# Fitting a helical minibinder to ribosomal protein uS15

How does a small protein grip a surface where oily side chains lie among arginines and lysines? Covering nonpolar groups is generally favorable, but taking water away from the neighboring charges has a cost. That was the problem posed by this site on the bacterial small ribosomal subunit protein uS15.

Target sequence: MSITPSKKSELISEYRIKEGDTGSAYVQCAILSERIRNLTEHLRIHKKDYHCRRGLMVLVCKRRKRLQYIKNKYGSDLYLDLVKKLGIRDVFH

Starting binder, 85 residues: SPGETPDELVARMLRELLDLIRAGADPRESYRRIARRARREVSGMPRAVAEEVSFTINAVGEYVEGARSAEAVIEFLEELAAILE

Here is the predicted structure of the unmutated complex.
């Protein structure tokens, strides 16, 4: 399950705090988190939708790799700010 | 076993680790065996799946060495096993 265009625009506006690479990474993680949330809820109802399950794994992997990239390149302060804003658990502590 | 996919095998191994950690048992022997077997299984999986399995297995290793909490590792194991089942 994907996100609506209006929700995507909302996330872009909310998370485009900075120009360039950092702002794009923040926005990407926010969009990924919303798509993960939507697919997770879909799978609670439709547990045998195996194509959706594989798609969910891809999104989870992409988000984790993006968060690792942010932490490694821009430091722990920016990473922790992002995970707090997104409301995702801190997987590295 | 006949009819068990690599995903299902990995899920079963993750559930074994999960059950041990939830019960407060020492997972070290199972971890060593499962880490070796999972490394073989992920070589034939799509990259994203292989990377998440490897991340989760490494997190269990960190728990075994005292560097990560049981609570976090339980969450990782539950989530990944459920996706792969």
């Amino acid at each position: 399950m994907s996100i609506t265009p209006s929700k995507k625009s909302e996330l872009i506006s909310e998370y485009r705090i900075k120009e360039g690479d950092t702002g794009s990474a923040y926005v990407q993680c926010a969009i990924l988190s919303e798509r993960i949330r939507n697919l997770t809820e879909h799978l609670r109802i439709h547990k045998k939708d195996y194509h959706c399950r594989r798609g969910l794994m891809v999104l989870v992997c992409k988000r984790r790799k993006r968060l690792q990239y942010i932490k490694n390149k821009y430091g722990s302060d920016l990473y922790l700010d992002l995970v707090k804003k997104l409301g995702i658990r801190d997987v590295f502590h | 076993s006949p009819g068990e996919t690599p995903d299902e095998l990995v899920a079963r191994m993750l559930r074994e680790l999960l059950d041990l950690i939830r019960a407060g048992a020492d997972p070290r022997e199972s971890y060593r065996r499962i880490a070796r077997r999972a490394r073989r299984e992920v070589s034939g999986m799509p990259r994203a799946v292989a990377e998440e399995v490897s991340f989760t297995i490494n997190a269990v290793g960190e728990y075994v060495e005292g560097a990560r909490s049981a609570e976090a590792v339980i969450e990782f194991l539950e989530e990944l096993a459920a996706i792969l089942e």

Every structure and binding effect described here was computed, and none was measured. The binder faced the target mainly through helices 3 and 4. Each trial was compared with the parent sequence, meaning the best design up to that point.

## 1. E79K and L84R

In binder helix 4, Glu79 formed a salt bridge with target Arg89, while Leu84 had no consistent contact. Predicted binding after E79K and L84R was reduced, and the pair was dropped. The variant could not be placed reliably, but adding positive charge near a basic surface plausibly caused repulsion.

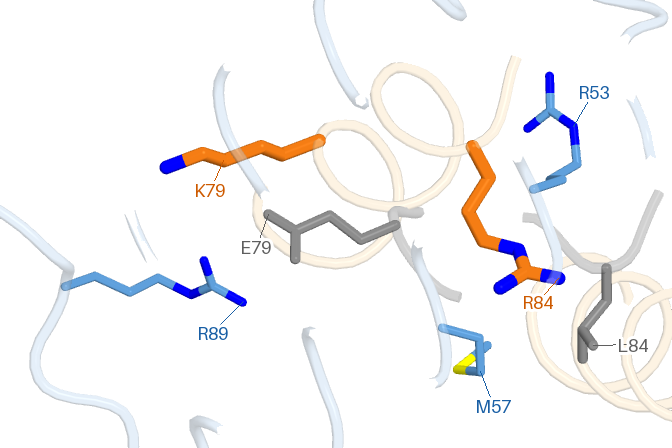
L84R and E79K are overlaid on the parent pose near target Arg53, Met57 and Arg89, with old side chains gray, new ones orange and target residues blue. Throughout, dashed lines are the polar contacts of just the one model drawn; the text goes by what most predictions agree on, which may be fewer bonds.

## 2. V49W and F76Y

Binder Val49, in helix 3, touched target Met57, and Phe76, in helix 4, touched target Val91. With V49W and F76Y, modelled affinity was roughly preserved, so the parent sequence stayed. Both contacts survived and the tryptophan also reached target Arg54, but losses elsewhere, including binder Glu79's salt bridge, may have offset this.

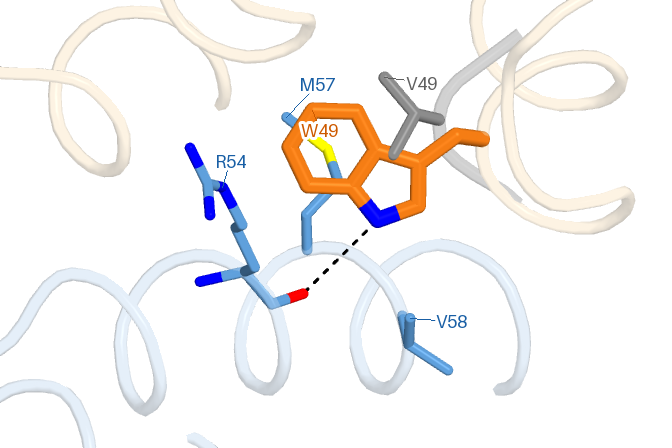
V49W is shown with target Arg54, Met57 and Val58.

## 3. E75S

Glu75, in binder helix 4, formed a salt bridge with target Arg89. The predicted effect of E75S on binding was positive, and the change was kept. Serine still lay against the arginine without the charge pairing, so the contacts did not explain the gain.

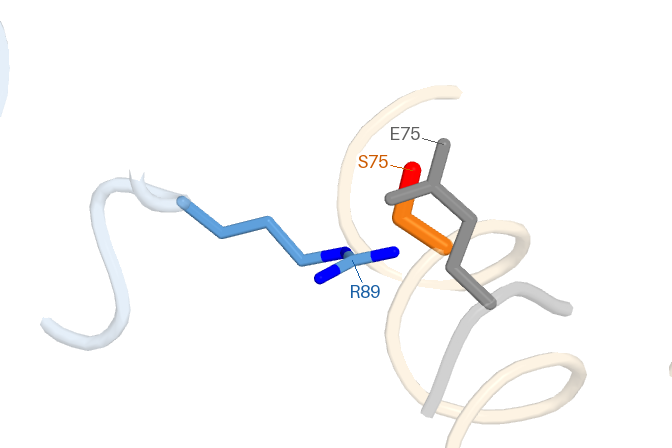
E75S is shown beside target Arg89.

## 4. E52M and L80V

Binder Glu52, in helix 3, paired with target Arg64 and touched Met57, Val60 and Cys61; binder Leu80 met the same methionine from helix 4. When E52M and L80V went in, predicted affinity fell steeply, and both were discarded. No dependable pose emerged. Losing a salt bridge, shortening a nonpolar contact, or both could have been responsible.

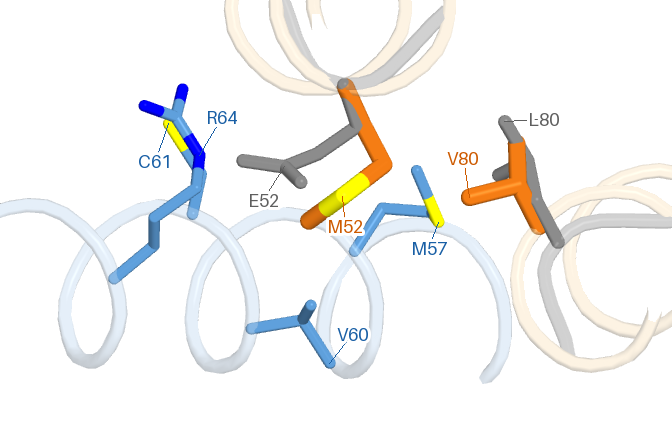
E52M and L80V are overlaid on the parent pose near target Met57, Val60, Cys61 and Arg64.

## 5. S75D and F76L

Binder Ser75 and Phe76 both touched target Arg89, and the phenylalanine also met Val91. The model estimated that S75D with F76L boosted binding, and both were carried forward. Aspartate made a salt bridge and a backbone hydrogen bond to target Arg89, while leucine retained Val91. New contacts also formed with target Phe92 and His93, suggesting that the pair accommodated the target's tail better.

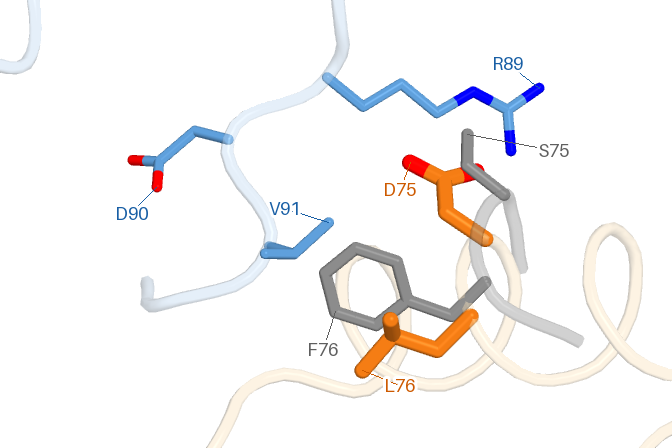
F76L and S75D are shown with target Arg89, Asp90 and Val91.

## 6. A48I and L76V

Binder Ala48, in helix 3, sat against target Val58 and Cys61, and Leu76 against target Val91. After A48I and L76V, computed binding was greatly reduced, and neither was kept. Isoleucine met target Cys61, Lys62 and Lys65, valine still touched Val91, and the binder shifted. Both new residues branch near the backbone, which may have fitted these helices poorly.

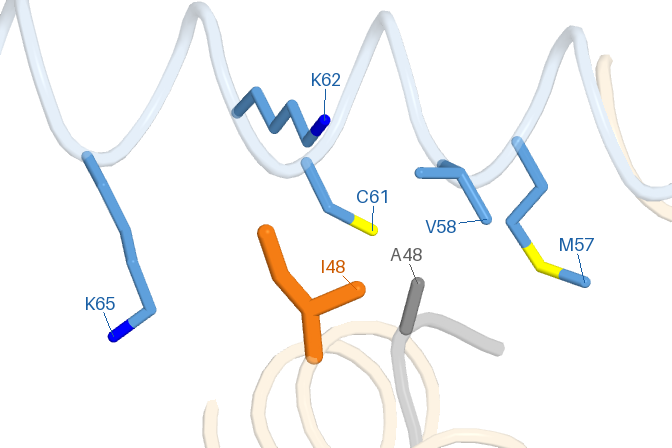
A48I is shown with target Met57, Val58, Cys61, Lys62 and Lys65.

## 7. I83L

Late in binder helix 4, Ile83 rested on target Leu56 and Met57, its backbone hydrogen-bonded to Arg53. With I83L, expected affinity was about the same, and isoleucine stayed. Leucine covered the same nonpolar pair, and binder Ala82 picked up a backbone bond to target Arg53 as its neighbors lost theirs. Similar hydrophobic bulk apparently sufficed.

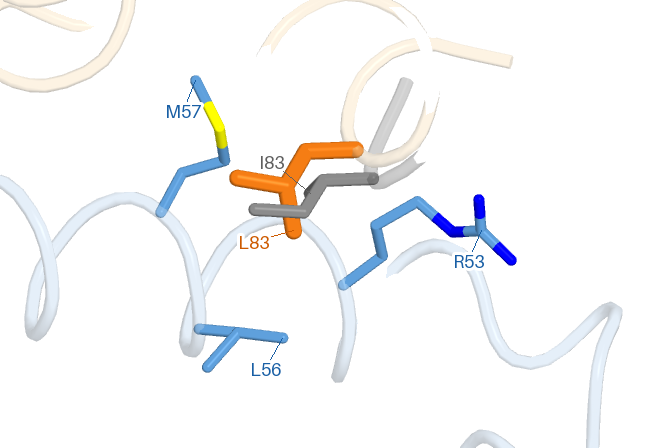
I83L is shown with target Arg53, Leu56 and Met57.

## 8. E52H and E85R

Binder Glu52 paired with target Arg64, while the terminal Glu85 bonded through its backbone to target Arg53. The modelled effect of E52H and E85R on binding was negative, leaving the parent sequence in place. The pose shifted, with the backbone bond intact and histidine offering a hydrogen bond instead of the salt bridge. The more positive binder probably complemented this basic site less well.

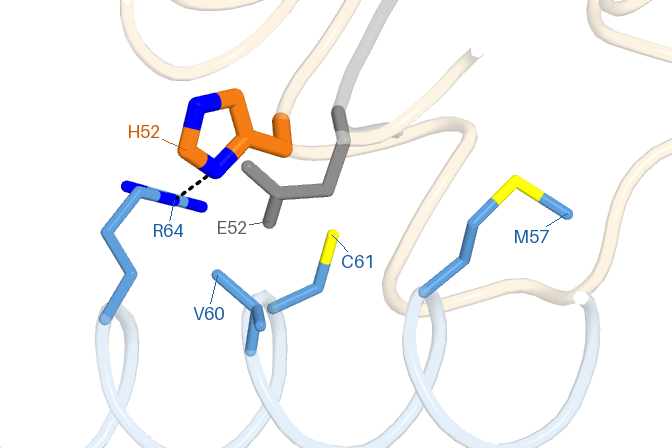
E52H is shown with target Met57, Val60, Cys61 and Arg64.

## 9. F55E and D75S

Binder Phe55, in helix 3, lay against target Arg64 and Phe92, and Asp75 paired with target Arg89. When F55E and D75S were introduced, predicted affinity fell sharply, and the variant was set aside. In a shifted pose, glutamate only grazed target Gln68 and serine had no regular partner. Lost aromatic packing was a plausible cause, though this trial did not isolate it.

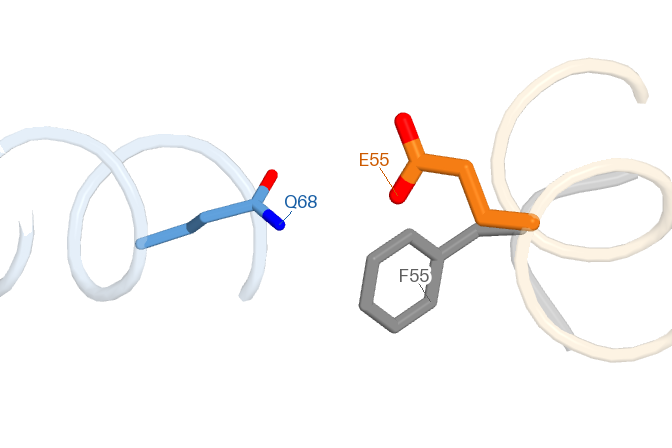
F55E is shown near target Gln68, with the old binder overlaid on the new pose.

## 10. E51D and D75S

Binder Glu51, in helix 3, touched target Cys61 and paired with Lys65, while binder Asp75 still held target Arg89. The model estimated that E51D with D75S strengthened binding, giving a new parent sequence. The shorter acid kept its salt bridge, and Ser75 only brushed the target. Binder loop residue Ser69 gained packing and hydrogen bonds with target His93, which may have outweighed the lost arginine pairing.

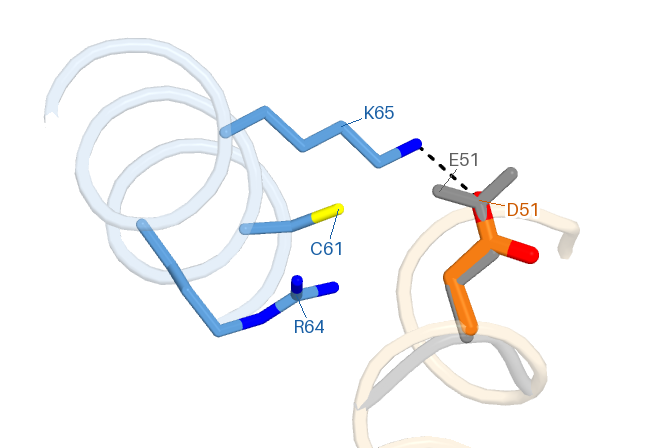
E51D is shown with target Cys61, Arg64 and Lys65.

## 11. D7E and F55V

From binder helix 1, Asp7 paired with target Arg53 and Arg54; binder Phe55 met target Arg64 and Phe92. Predicted binding after D7E and F55V was reduced, and neither was retained. The pose moved, with glutamate keeping the target Arg54 bridge and touching Met57. Valine made no lasting contact, probably being too short to replace the ring.

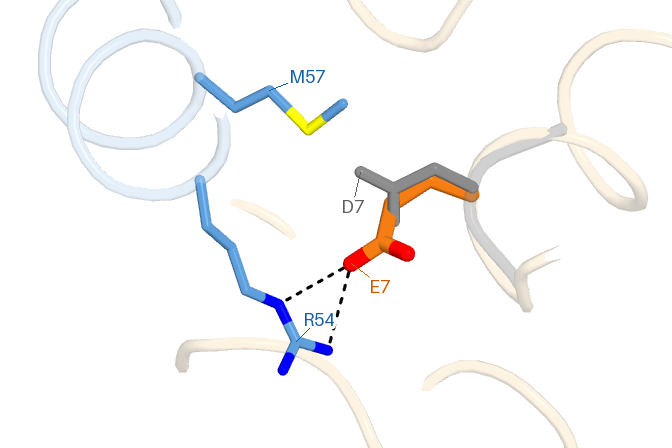
D7E is shown near target Arg54 and Met57, with the old binder overlaid on the new pose.

## 12. F55L and L80Q

Binder Phe55 leaned on target Arg64 and Phe92, and Leu80 on target Met57. With F55L and L80Q, computed affinity dropped a long way, and the parent sequence stood. Leucine reached only the arginine, and binder Ser69 lost target His93. Glutamine still touched the methionine but brought a polar amide against it. Either change could have been costly.

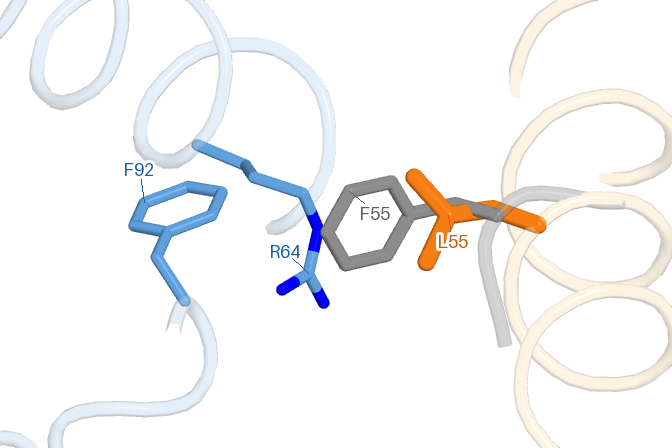
F55L is shown with target Arg64 and Phe92.

## 13. D51N and I83V

Binder Asp51 paired with target Lys65, while Ile83 touched target Arg53, Leu56 and Met57. The predicted effect of D51N and I83V was strongly negative, so both were dropped. Neutral asparagine made only glancing contacts, and valine kept just the methionine. Lost charge pairing and thinner packing may both have contributed.

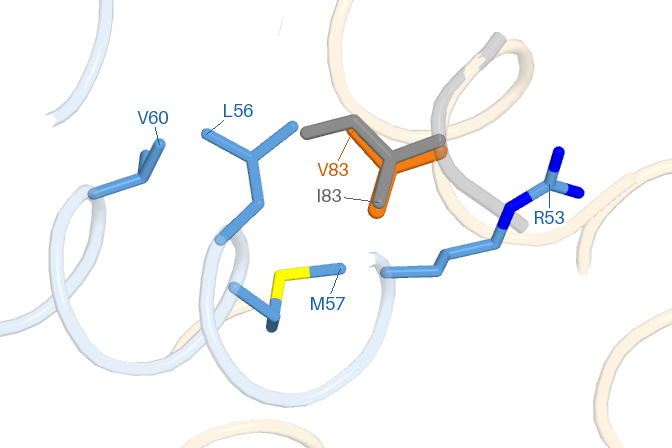
I83V is shown with target Arg53, Leu56, Met57 and Val60.

## 14. I83V and L84E

Binder Ile83 and Leu84 both covered target Met57 and made backbone hydrogen bonds to Arg53. When I83V and L84E went in, expected affinity fell heavily, and the parent sequence remained. The pose was too uncertain to assign contacts, but less bulk and a new charge probably suited this nonpolar patch badly.

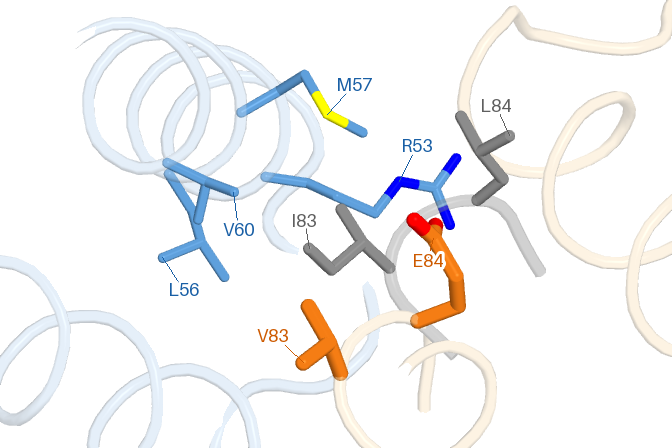
I83V and L84E are overlaid on the parent pose near target Arg53, Leu56, Met57 and Val60.

## 15. D51Q and I83D

Binder Asp51 held target Lys65, and Ile83 lay across target Arg53, Leu56 and Met57. The model estimated that D51Q with I83D greatly diminished binding, and neither advanced. The binder adopted a different pose, with glutamine lacking a stable partner and Asp83 skimming target Lys65. Removing a salt bridge and a hydrophobic contact together likely undermined the earlier arrangement.

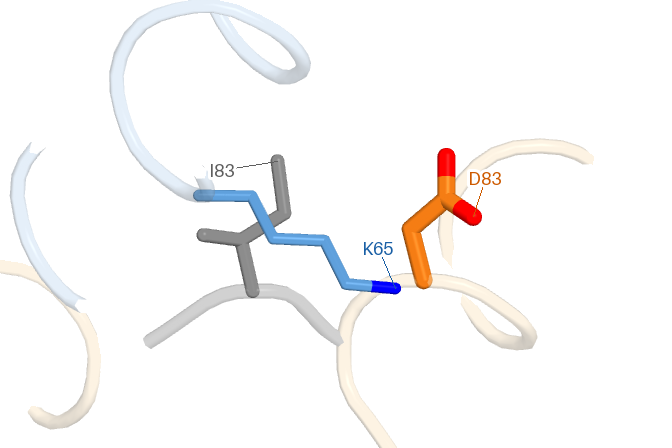
I83D is shown near target Lys65, with the old binder overlaid on the new pose.

## 16. I34L and A72S

Binder Ile34, in helix 2, had no persistent target contact, whereas Ala72, in helix 4, touched target Val91. Modelled binding after I34L and A72S was much reduced, and both were discarded. Leu34 stayed off the interface, serine only brushed target Asp90 and His93, and binder Ser69 lost that histidine. The added hydroxyl may have disturbed the target's tail, although Leu34 could have acted through the binder's fold.

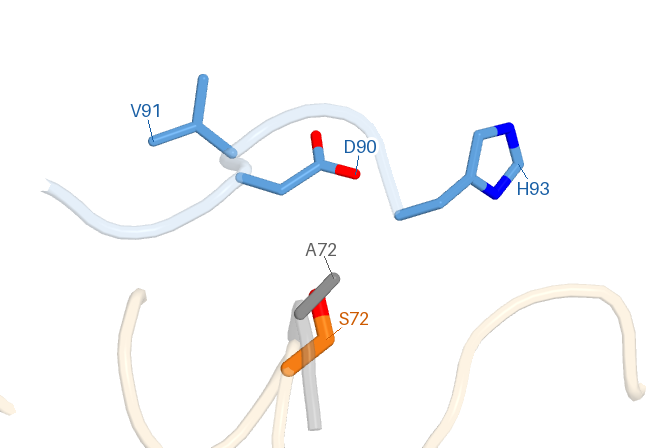
A72S is shown with target Asp90, Val91 and His93.

## 17. A48L and L84M

Binder Ala48 touched target Val58 and Cys61, while Leu84 met target Met57 and Arg53. With A48L and L84M, predicted affinity climbed, and both were kept. Leu48 held the alanine's contacts and added target Lys62; Met84 stayed on target Met57 but lost the backbone bond to Arg53. Broader nonpolar packing may have helped, with leucine retaining the Val58 contact that the isoleucine variant had lost.

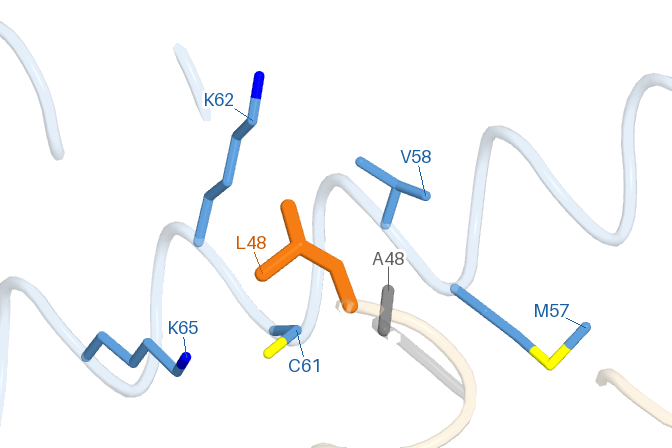
A48L is shown with target Met57, Val58, Cys61, Lys62 and Lys65.

## 18. A72L and A82V

In binder helix 4, Ala72 nestled against target Val91 and His93, while Ala82 had no regular contact. The computed effect of A72L and A82V was severely negative, and neither was adopted. No trustworthy pose was found, so crowding of the target's tail by leucine remained only a possible explanation.

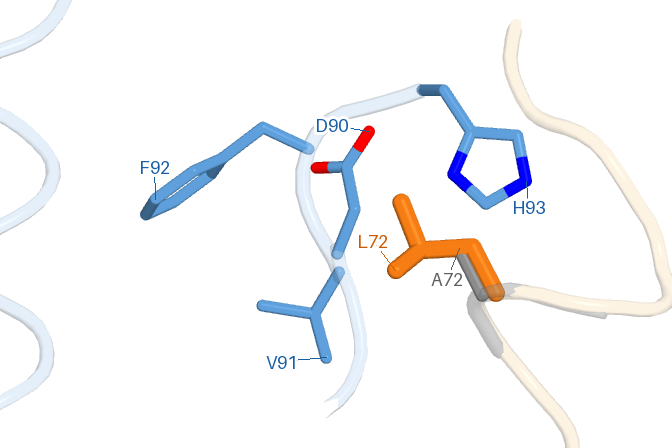
A72L is overlaid on the parent pose near target Asp90, Val91, Phe92 and His93.

## What this target wants from a binder

The best design came from trial 17 and was predicted to bind far better than the start. It carried A48L, E51D, E75S, F76L and L84M.

Final sequence: SPGETPDELVARMLRELLDLIRAGADPRESYRRIARRARREVSGMPRLVADEVSFTINAVGEYVEGARSAEAVISLLEELAAIME

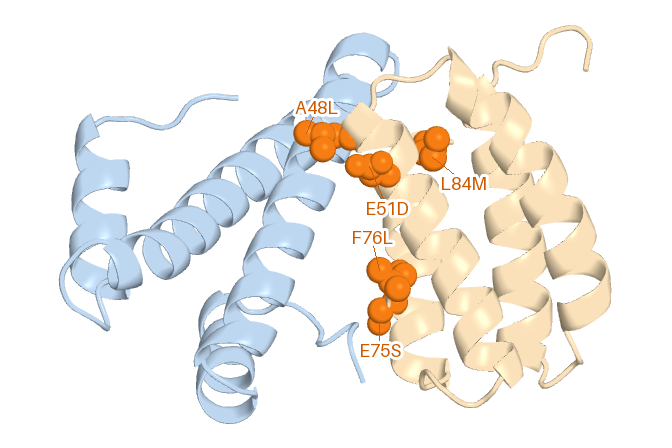
The final complex is shown with the target pale blue, the binder pale orange and side chains that differ from the start as orange spheres.

The predictions favored nonpolar cover along the target's helix: binder Leu48 on target Val58 and Cys61, and binder Val49, Leu80, Ile83 and Met84 around target Met57. Leucine served about equally at position 83. Around this patch they favored acids, with binder Asp7, Asp51, Glu52, Glu78 and Glu79 pairing with target Arg54, Lys65, Arg64, Arg89 and Arg63, respectively. Binder position 75 did not need a charge.

At the target's tail, the preferred design placed aromatic Phe55 against target Phe92, and Leu76 and a small Ala72 against target Val91. The binder's loop added hydrogen bonds, from Arg68 to target Val91 and from Ser69 to target His93.

Most changes came in pairs, so the cautions for single positions are inferences. The predictions argued against removing the acids at binder positions 51, 52 and 79, replacing the ring at 55, enlarging 72, shrinking 83, or putting polar side chains at 80, 83 and 84. Even on this basic target, they favored negative charge where it met a positive partner, and hydrophobic side chains on the patches between.